# Side-chain replacements in a minibinder for a Brevundimonas STAS/SEC14 protein

The target was a STAS/SEC14 domain-containing protein from Brevundimonas.

Target sequence: MKPGIEIDDACRRVVLTCTFNVMARDLNGALLGLVLEKPERADHDFIIDLRESYGDGSHDDVVRTAETFRACGAGRRASHTCFISFDAGFVDWARTMDFCFTNRTHHVFSTPEEAHAFLDRRQDGRRAVAAA

Starting minibinder: SILGKQYWIDFDNLTAEDFIELLSKAAKRGLSKEQLGKIIRIFAPDFSEEGVAFLEEWLKKQN

Predicted starting complex, target first:
């Protein structure tokens, strides 16, 4: 089953929402499809909500996704992937992904609000100055 | 906002022809022949030998 997908190319942010029916191969299919459609998305920030998902991802899937992002030109700017998960084991996955991807840091949050605030804070440093 | 279809890859039903459609979009947005070749090699295990040959023939025709 495909995940929920919300794209904001102007803000370079994509939100993927995985319910219990969404397997890791469906999530990877969504990520790769989005990036092959517009390769500049390989340097977008991603929020991936897994609170209602089973963790069935594999190392080979991570490597393939990272290699495809790289082949699309990823790494020209620093980027972030924010997983929303209650699974403590997902921190180990985030570290593995940090090693596999170029110039992309992976984070685990318990709520979407934390993930958005983290990404907004990195943006808002410039806008907070401009509000004067 | 941008008008467009949200595309995703259904690995259970992916054909070489469908994959070429996706690669053609990436080529139009500036991916080189070398980059396209790397992507084909990454995905080769998902295709039959005939499928890989079809992708390789398509690749030869790219600039």
């Amino acid at each position: 089953m495909k995940p929920g997908i919300e794209i904001d190319d102007a803000c370079r942010r994509v939100v993927l929402t995985c319910t219990f029916n969404v397997m890791a191969r469906d999530l990877n299919g969504a990520l790769l499809g989005l990036v092959l459609e517009k390769p500049e998305r390989a340097d977008h920030d991603f929020i991936i909500d897994l609170r209602e998902s089973y963790g069935d991802g594999s190392h080979d899937d991570v490597v393939r996704t990272a290699e495809t992002f790289r082949a699309c030109g990823a790494g020209r700017r620093a980027s972030h992937t924010c997983f929303i998960s209650f699974d403590a084991g997902f921190v180990d996955w985030a570290r593995t992904m940090d090693f596999c991807f170029t110039n992309r840091t992976h984070h685990v949050f318990s709520t979407p609000e934390e993930a958005h605030a983290f990404l907004d804070r990195r943006q808002d440093g410039r806008r907070a100055v401009a509000a004067a | 906002s941008i008008l467009g279809k949200q595309y995703w890859i259904d690995f259970d039903n992916l054909t070489a022809e469908d994959f070429i459609e996706l690669l053609s979009k990436a080529a139009k947005r500036g991916l080189s022949k070398e980059q396209l070749g790397k992507i084909i090699r990454i995905f080769a295990p998902d295709f039959s030998e005939e499928g890989v040959a079809f992708l390789e023939e398509w690749l030869k025709k790219q600039n």

Every structure and binding outcome here was predicted by computer, not measured.

## Design 1: A26I

A26, in the binder's first helix, only grazed target L36 and P39. Replacing it with isoleucine sharply reduced predicted binding. The isoleucine pressed against target L36 and E37, while binder R29, L31 and I39 lost contacts with target P39, C72 and A71, respectively. The branched side chain probably wedged the two surfaces apart.

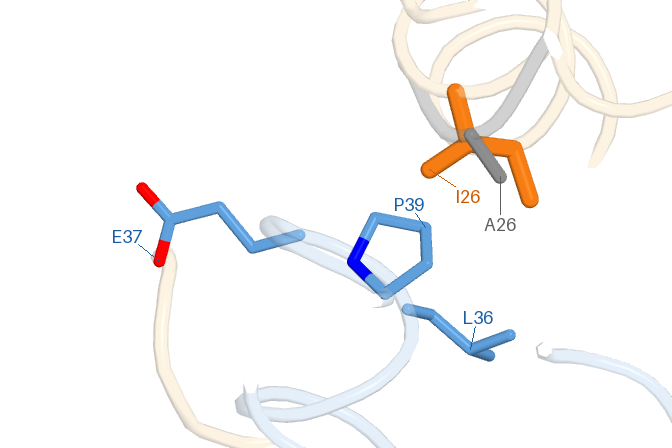
A26I beside target L36, E37 and P39, with the old side chain in gray, the new one in orange and target residues in blue. Here and below, any dashes link polar atoms that lie close in one sampled model; the discussion ignores those that don't recur across predictions.

## Design 2: F11L

Binder F11, in the loop before the first helix, rested against target R25 and G29. Leucine in its place improved predicted binding, and this design became the parent sequence for further replacements. L11 kept both contacts and added target N28, while binder Y7 gained a hydrogen bond to target E37. A smaller hydrophobic side chain may have fitted this stretch of target helix more comfortably than a rigid ring.

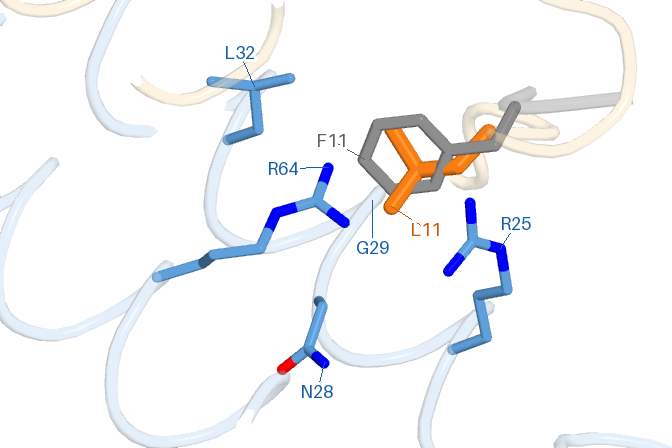
F11L with target R25, N28, G29, L32 and R64.

## Design 3: I2L+A26I

Binder loop residue I2 had no lasting contact with the target, whereas A26 now touched target L36 and shared a backbone hydrogen bond with it. With leucine at 2 and isoleucine at 26, the design was predicted to bind far more weakly than the parent sequence. L2 found no steady partner, and I26 still touched L36 but lost the hydrogen bond. Given its effect alone, A26I was the likely cause.

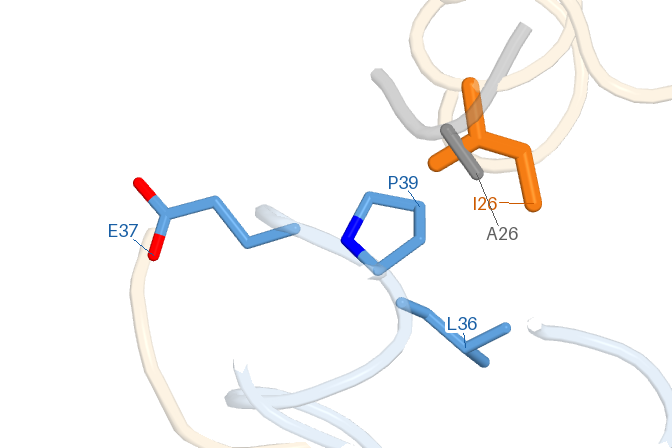
The A26I replacement near target L36, E37 and P39.

## Design 4: F43Y

In the binder's second helix, F43 lay against target L32 and R64. The calculation favored tyrosine here, and F43Y joined the parent sequence. The ring kept both neighbors, and the new side chain also touched and hydrogen-bonded to target T68. Tyrosine probably suited this spot because it offered the threonine a polar partner while still covering the leucine.

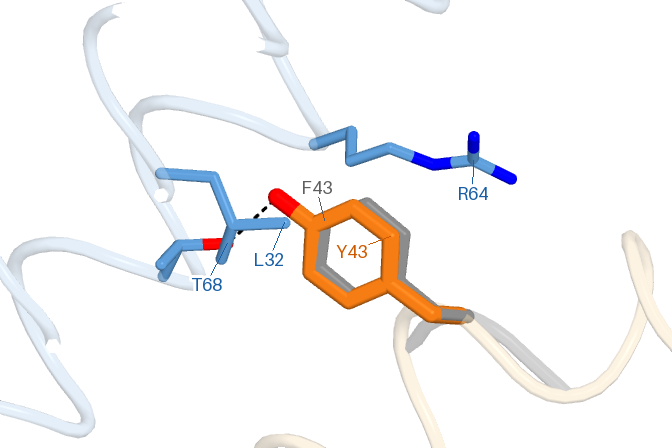
F43Y among target L32, R64 and T68.

## Design 5: K25H+D46Y

Binder K25, in the first helix, skimmed target L36 and E37, while D46, in the second, formed salt bridges with target R25 and R64. Changing them to histidine and tyrosine, respectively, was predicted to be helpful, and both replacements entered the parent sequence.

H25 settled against target E37, and Y46 lay along target R64 and hydrogen-bonded to it. Closer packing may have outweighed the lost salt bridges, which often contribute little when exposed to water. Neither replacement was tried alone, so the credit belonged to the pair.

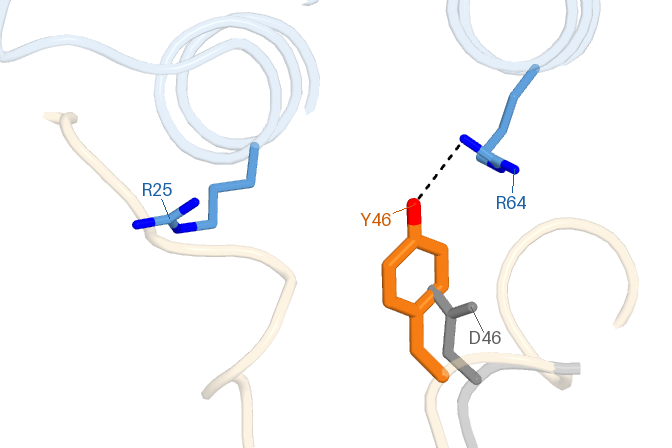
D46Y alongside target R25 and R64.

## Design 6: W8N+F19M

The binder's loop residue W8 spread across target G4, I5, L16, V22, D26 and A30, and F19, in its first helix, met target L32. Asparagine at 8 and methionine at 19 left predicted binding essentially unchanged, so the parent sequence stayed. N8 touched only target K2, and M19 hardly reached L32. Binder Y7 gained a hydrogen bond to target R41, but the contacts did not clearly explain why so much lost packing was tolerated.

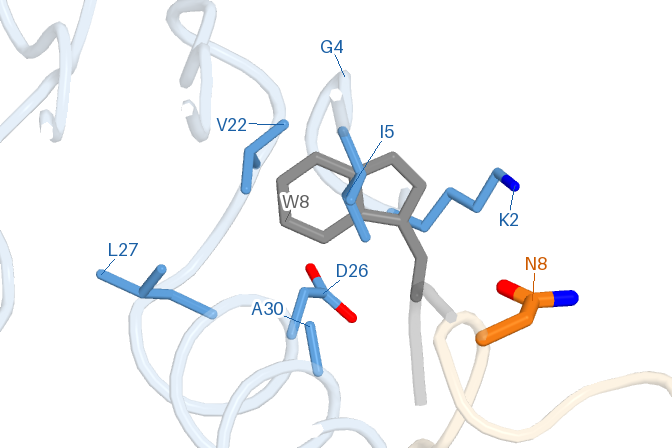
W8N with nearby target residues, including K2, I5, V22 and A30.

## Design 7: Y7I

Y7, in the binder's loop, contacted target I5, I7 and L34 and hydrogen-bonded to target E37. Isoleucine here was disfavored by the calculation. It retained target I5 and L34 but lost the other two partners, probably because it lacked both the ring's reach and its hydroxyl.

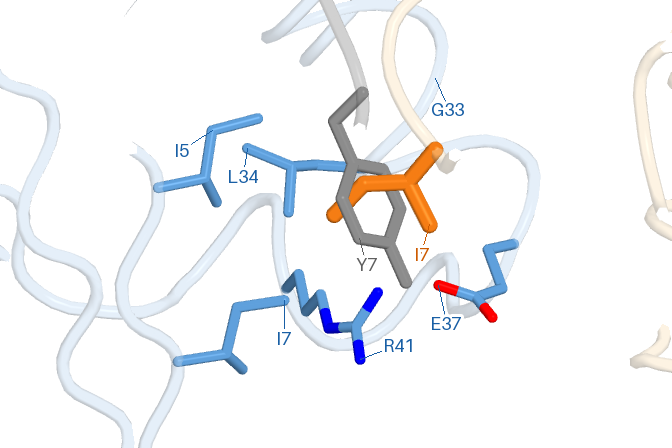
Y7I near target residues including I5, I7, L34 and E37.

## Design 8: W8N

This design made the asparagine replacement alone, removing the loop tryptophan that covered target I5, V22, A30 and their neighbors. It was predicted to be harmless, but offered no gain and was not kept. N8 again reached only target K2, and the hydrogen bond between binder Y7 and target R41 reappeared. The tolerance for asparagine therefore did not depend on F19M.

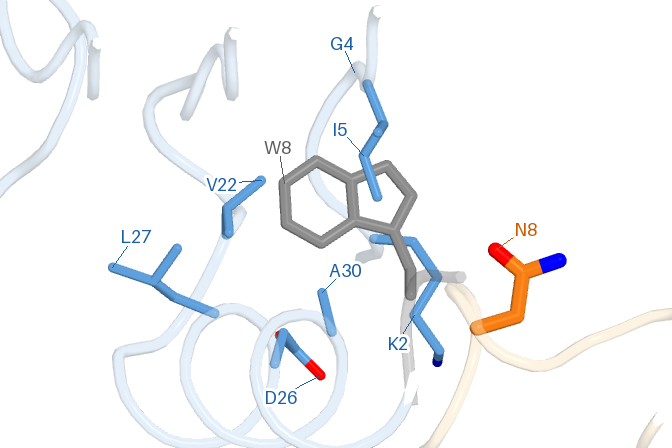
W8N shown with target K2, G4, I5, V22, D26, L27 and A30.

## Design 9: L11F

Binder L11 sat against target N28 and G29 and made a backbone hydrogen bond with target R25. Restoring phenylalanine at this loop position reduced predicted binding. The ring touched target G29 and L32, the backbone bond disappeared, and neighboring binder D10 lost its salt bridge to R25. The larger side chain seemed to shift the loop away from that arginine.

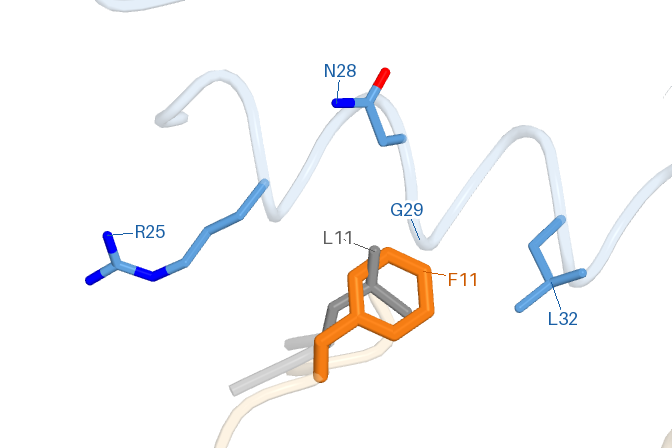
L11F beside target R25, N28, G29 and L32.

## Design 10: L11Y

Tyrosine was next tried in place of the same leucine, with its contacts to target R25, N28 and G29. The design was predicted to bind more weakly than the parent sequence. Y11 kept N28 and G29 and hydrogen-bonded to the N28 backbone, but its backbone bond to R25 was gone, as was the salt bridge from binder D10. Both aromatic replacements cost the same links, suggesting that ring bulk was the problem.

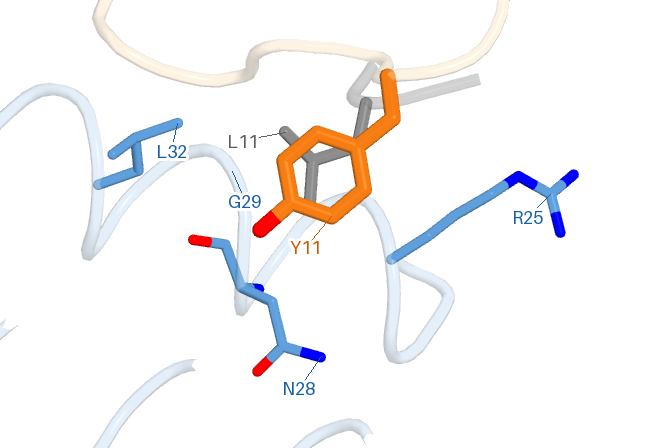
L11Y with target R25, N28, G29 and L32.

## Design 11: F19Y+L22K

F19 and L22, on the binder's first helix, made hydrophobic contacts with target L32 and L36, respectively. Tyrosine at 19 together with lysine at 22 was predicted to be very harmful. Y19 merely brushed the two leucines, and K22 scarcely reached L36. A hydroxyl and a charge are both costly to bury against nonpolar side chains, so either replacement or both could have been responsible.

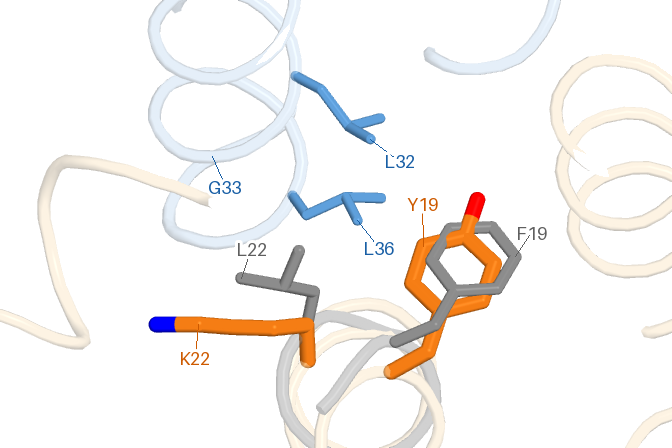
F19Y+L22K opposite target L32, G33 and L36.

## Design 12: W8L

Leucine replaced binder W8, whose broad footprint included the hydrophobic target residues I5, L16 and V22. Predicted binding was reduced. L8 contacted only target K2, so staying hydrophobic did not preserve the footprint. Asparagine had lost the same contacts without penalty, however, so their loss alone did not explain the result.

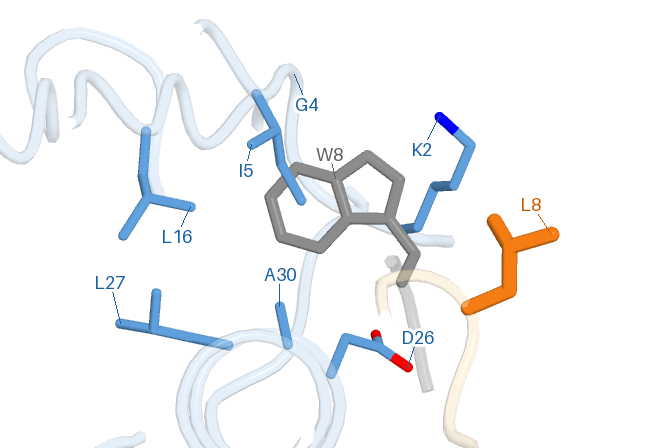
W8L near target residues including K2, I5, L16 and A30.

## Design 13: Y46F

Y46, in the binder's second helix, leaned on target R64 and hydrogen-bonded to it. With phenylalanine there, predicted binding was about the same, and the parent sequence kept its tyrosine. F46 touched target R25 and R64, and binder Y43 gained a hydrogen bond to target N28. The hydroxyl at 46 appeared dispensable, perhaps because either ring could lie against arginine.

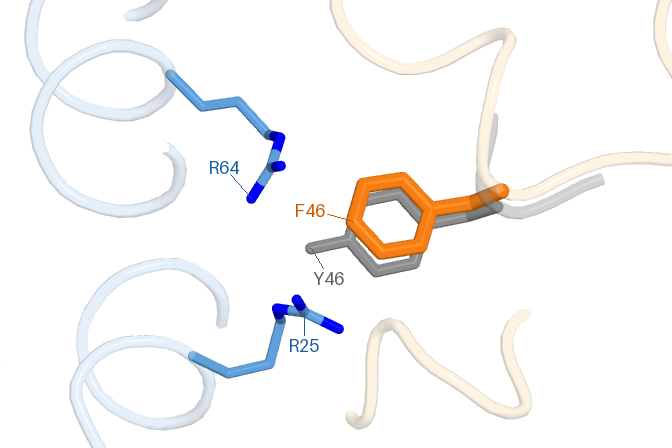
Y46F next to target R25 and R64.

## Design 14: W8I+A26M

Isoleucine replaced binder W8, which covered the target patch around I5 and A30, and methionine replaced binder A26, which sat close against target L36. The calculation strongly disfavored the pair. I8 touched only target K2 and A30, while M26 kept contact with L36 but lost the backbone hydrogen bond. That loss echoed A26I and suggested crowding at 26, although W8I may also have contributed.

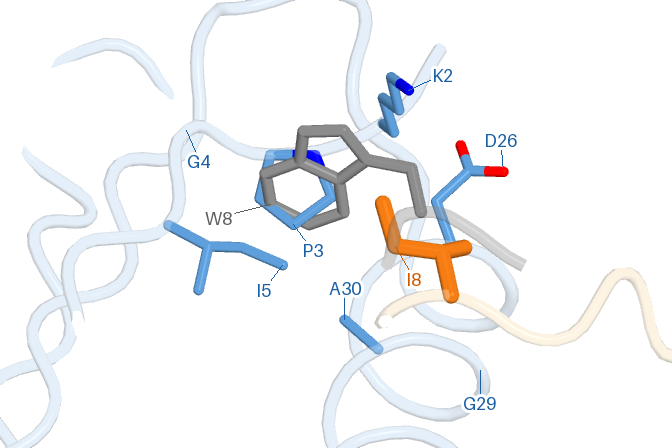
W8I with target residues including K2, I5, D26 and A30.

## Design 15: R29Y

R29, in the binder's first helix, ran along target K38 and P39 and formed a salt bridge with target E40. Tyrosine here was predicted to be harmful. Y29 touched P39 and E40 but could not pair with the glutamate's charge. The salt bridge was probably worth more than any relief from repulsion between the arginine and K38.

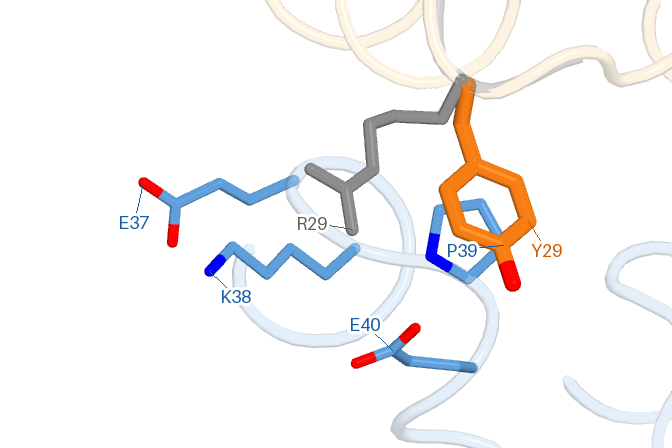
R29Y beside target E37, K38, P39 and E40.

## Design 16: W8L+A26R

Binder W8, spanning the patch around target I5 and V22, became leucine, and binder A26, backbone-bonded to target L36, became arginine. Predicted binding fell far below that of the parent sequence. L8 met only target K2 and P3, and R26 touched target L36 and E37 without the backbone bond. The drop exceeded that of W8L alone, pointing to an added cost from the long side chain at 26.

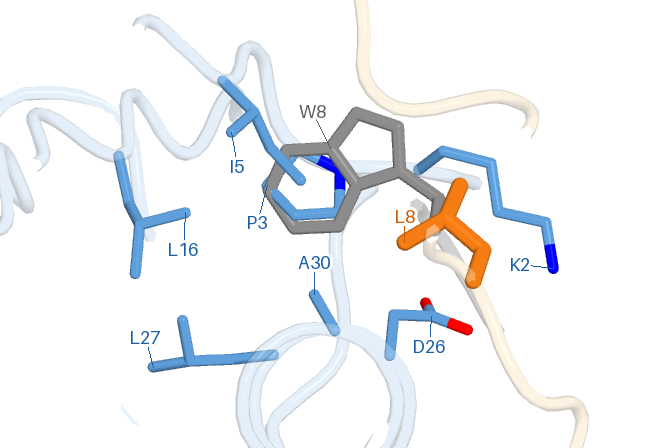
The W8L replacement amid target K2, P3, I5, L16, D26, L27 and A30.

## Design 17: Y7F

Phenylalanine removed just the hydroxyl from binder Y7, which touched target I5, I7 and L34 and hydrogen-bonded to target E37. This design was predicted to bind more weakly. The ring stayed on target I5 and I7 but lost L34 and E37. Together with Y7I, this suggested that the hydroxyl helped hold the loop in place.

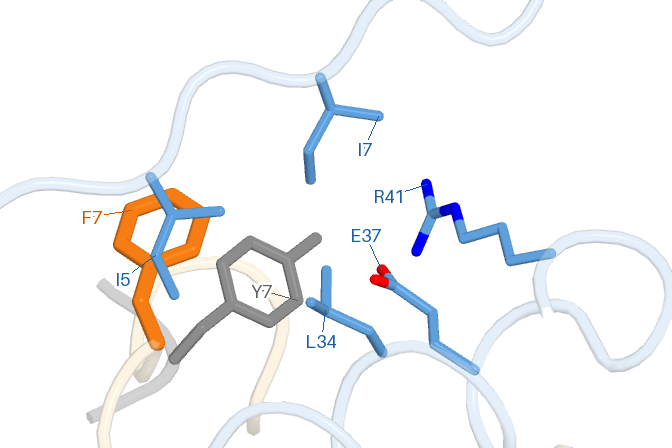
Y7F with target I5, I7, L34, E37 and R41.

## Design 18: D10L

Binder loop residue D10 formed a salt bridge with target R25 while lying near the like charge of target D26. Leucine at this position was disfavored by the calculation. It only grazed D26, and binder L11 lost its backbone hydrogen bond to R25. The aspartate probably tethered this part of the loop despite the nearby negative charge.

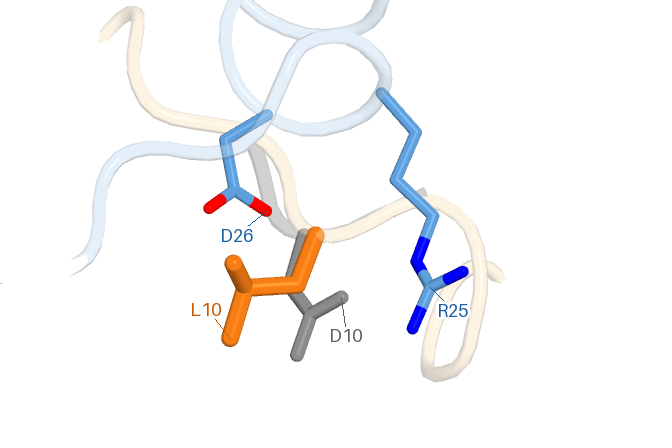
D10L near target R25 and D26.

## Design 19: W8Q

Glutamine took the place of binder W8, the loop residue lying across target I5, L16, V22 and their neighbors. The replacement reduced predicted binding. Like asparagine and leucine, Q8 touched only target K2, and the contacts left it unclear why the two amides fared differently.

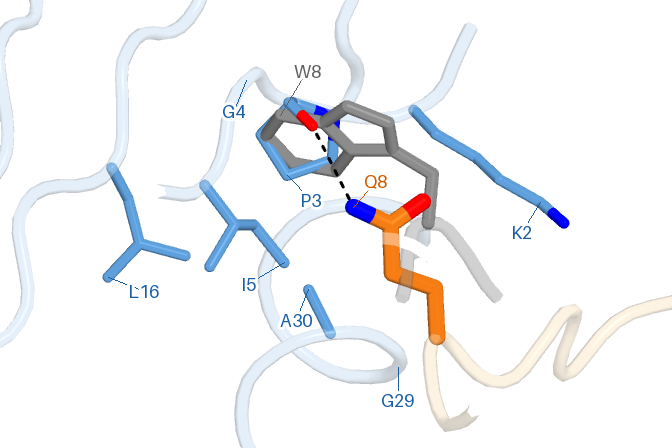
W8Q with target residues including K2, I5, L16 and A30.

## The best design: F11L+K25H+F43Y+D46Y

Design 5 was the best overall. Its interface was modeled with confidence, and it was predicted to bind far more tightly than the starting minibinder.

Final sequence: SILGKQYWIDLDNLTAEDFIELLSHAAKRGLSKEQLGKIIRIYAPYFSEEGVAFLEEWLKKQN

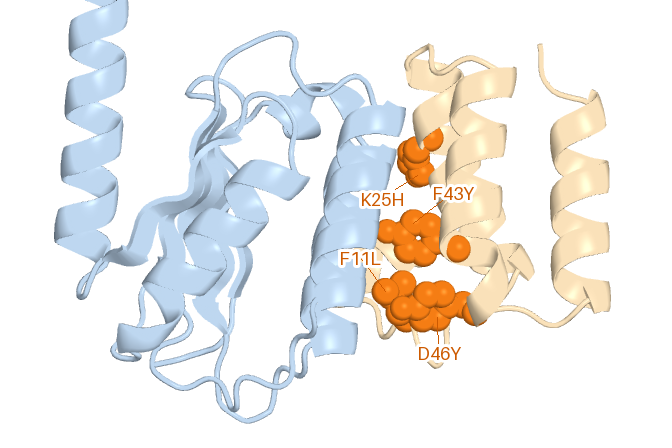
The final complex, with the target in pale blue, the binder in pale orange and the side chains changed by F11L+K25H+F43Y+D46Y as orange spheres.

## What this target wants from a binder

In the binder's loop, the predictions favored tyrosine at 7, linking a hydrophobic patch to target E37, and aspartate at 10, paired with target R25. At 11 they preferred leucine to either aromatic ring tried. Binder W8 covered a broad surface, but its role was less clear: asparagine was tolerated, while leucine and glutamine were disfavored.

On the first helix, the calculation favored keeping the nonpolar pair F19 and L22 against target L32 and L36, a small alanine at 26 where the backbones met, and arginine at 29 opposite target E40. On the second, it favored tyrosine at 43, hydrogen-bonded to target T68. Tyrosine or phenylalanine served about equally at 46 against target R64, although the predicted gain over aspartate was seen only together with histidine at binder position 25.

The predictions argued against removing the partners of target R25, E37 and E40. Above all, they disfavored designs that enlarged binder position 26 or made 19 and 22 more polar together, so the snug hydrophobic fit around target L32 and L36 looked like the first thing to protect.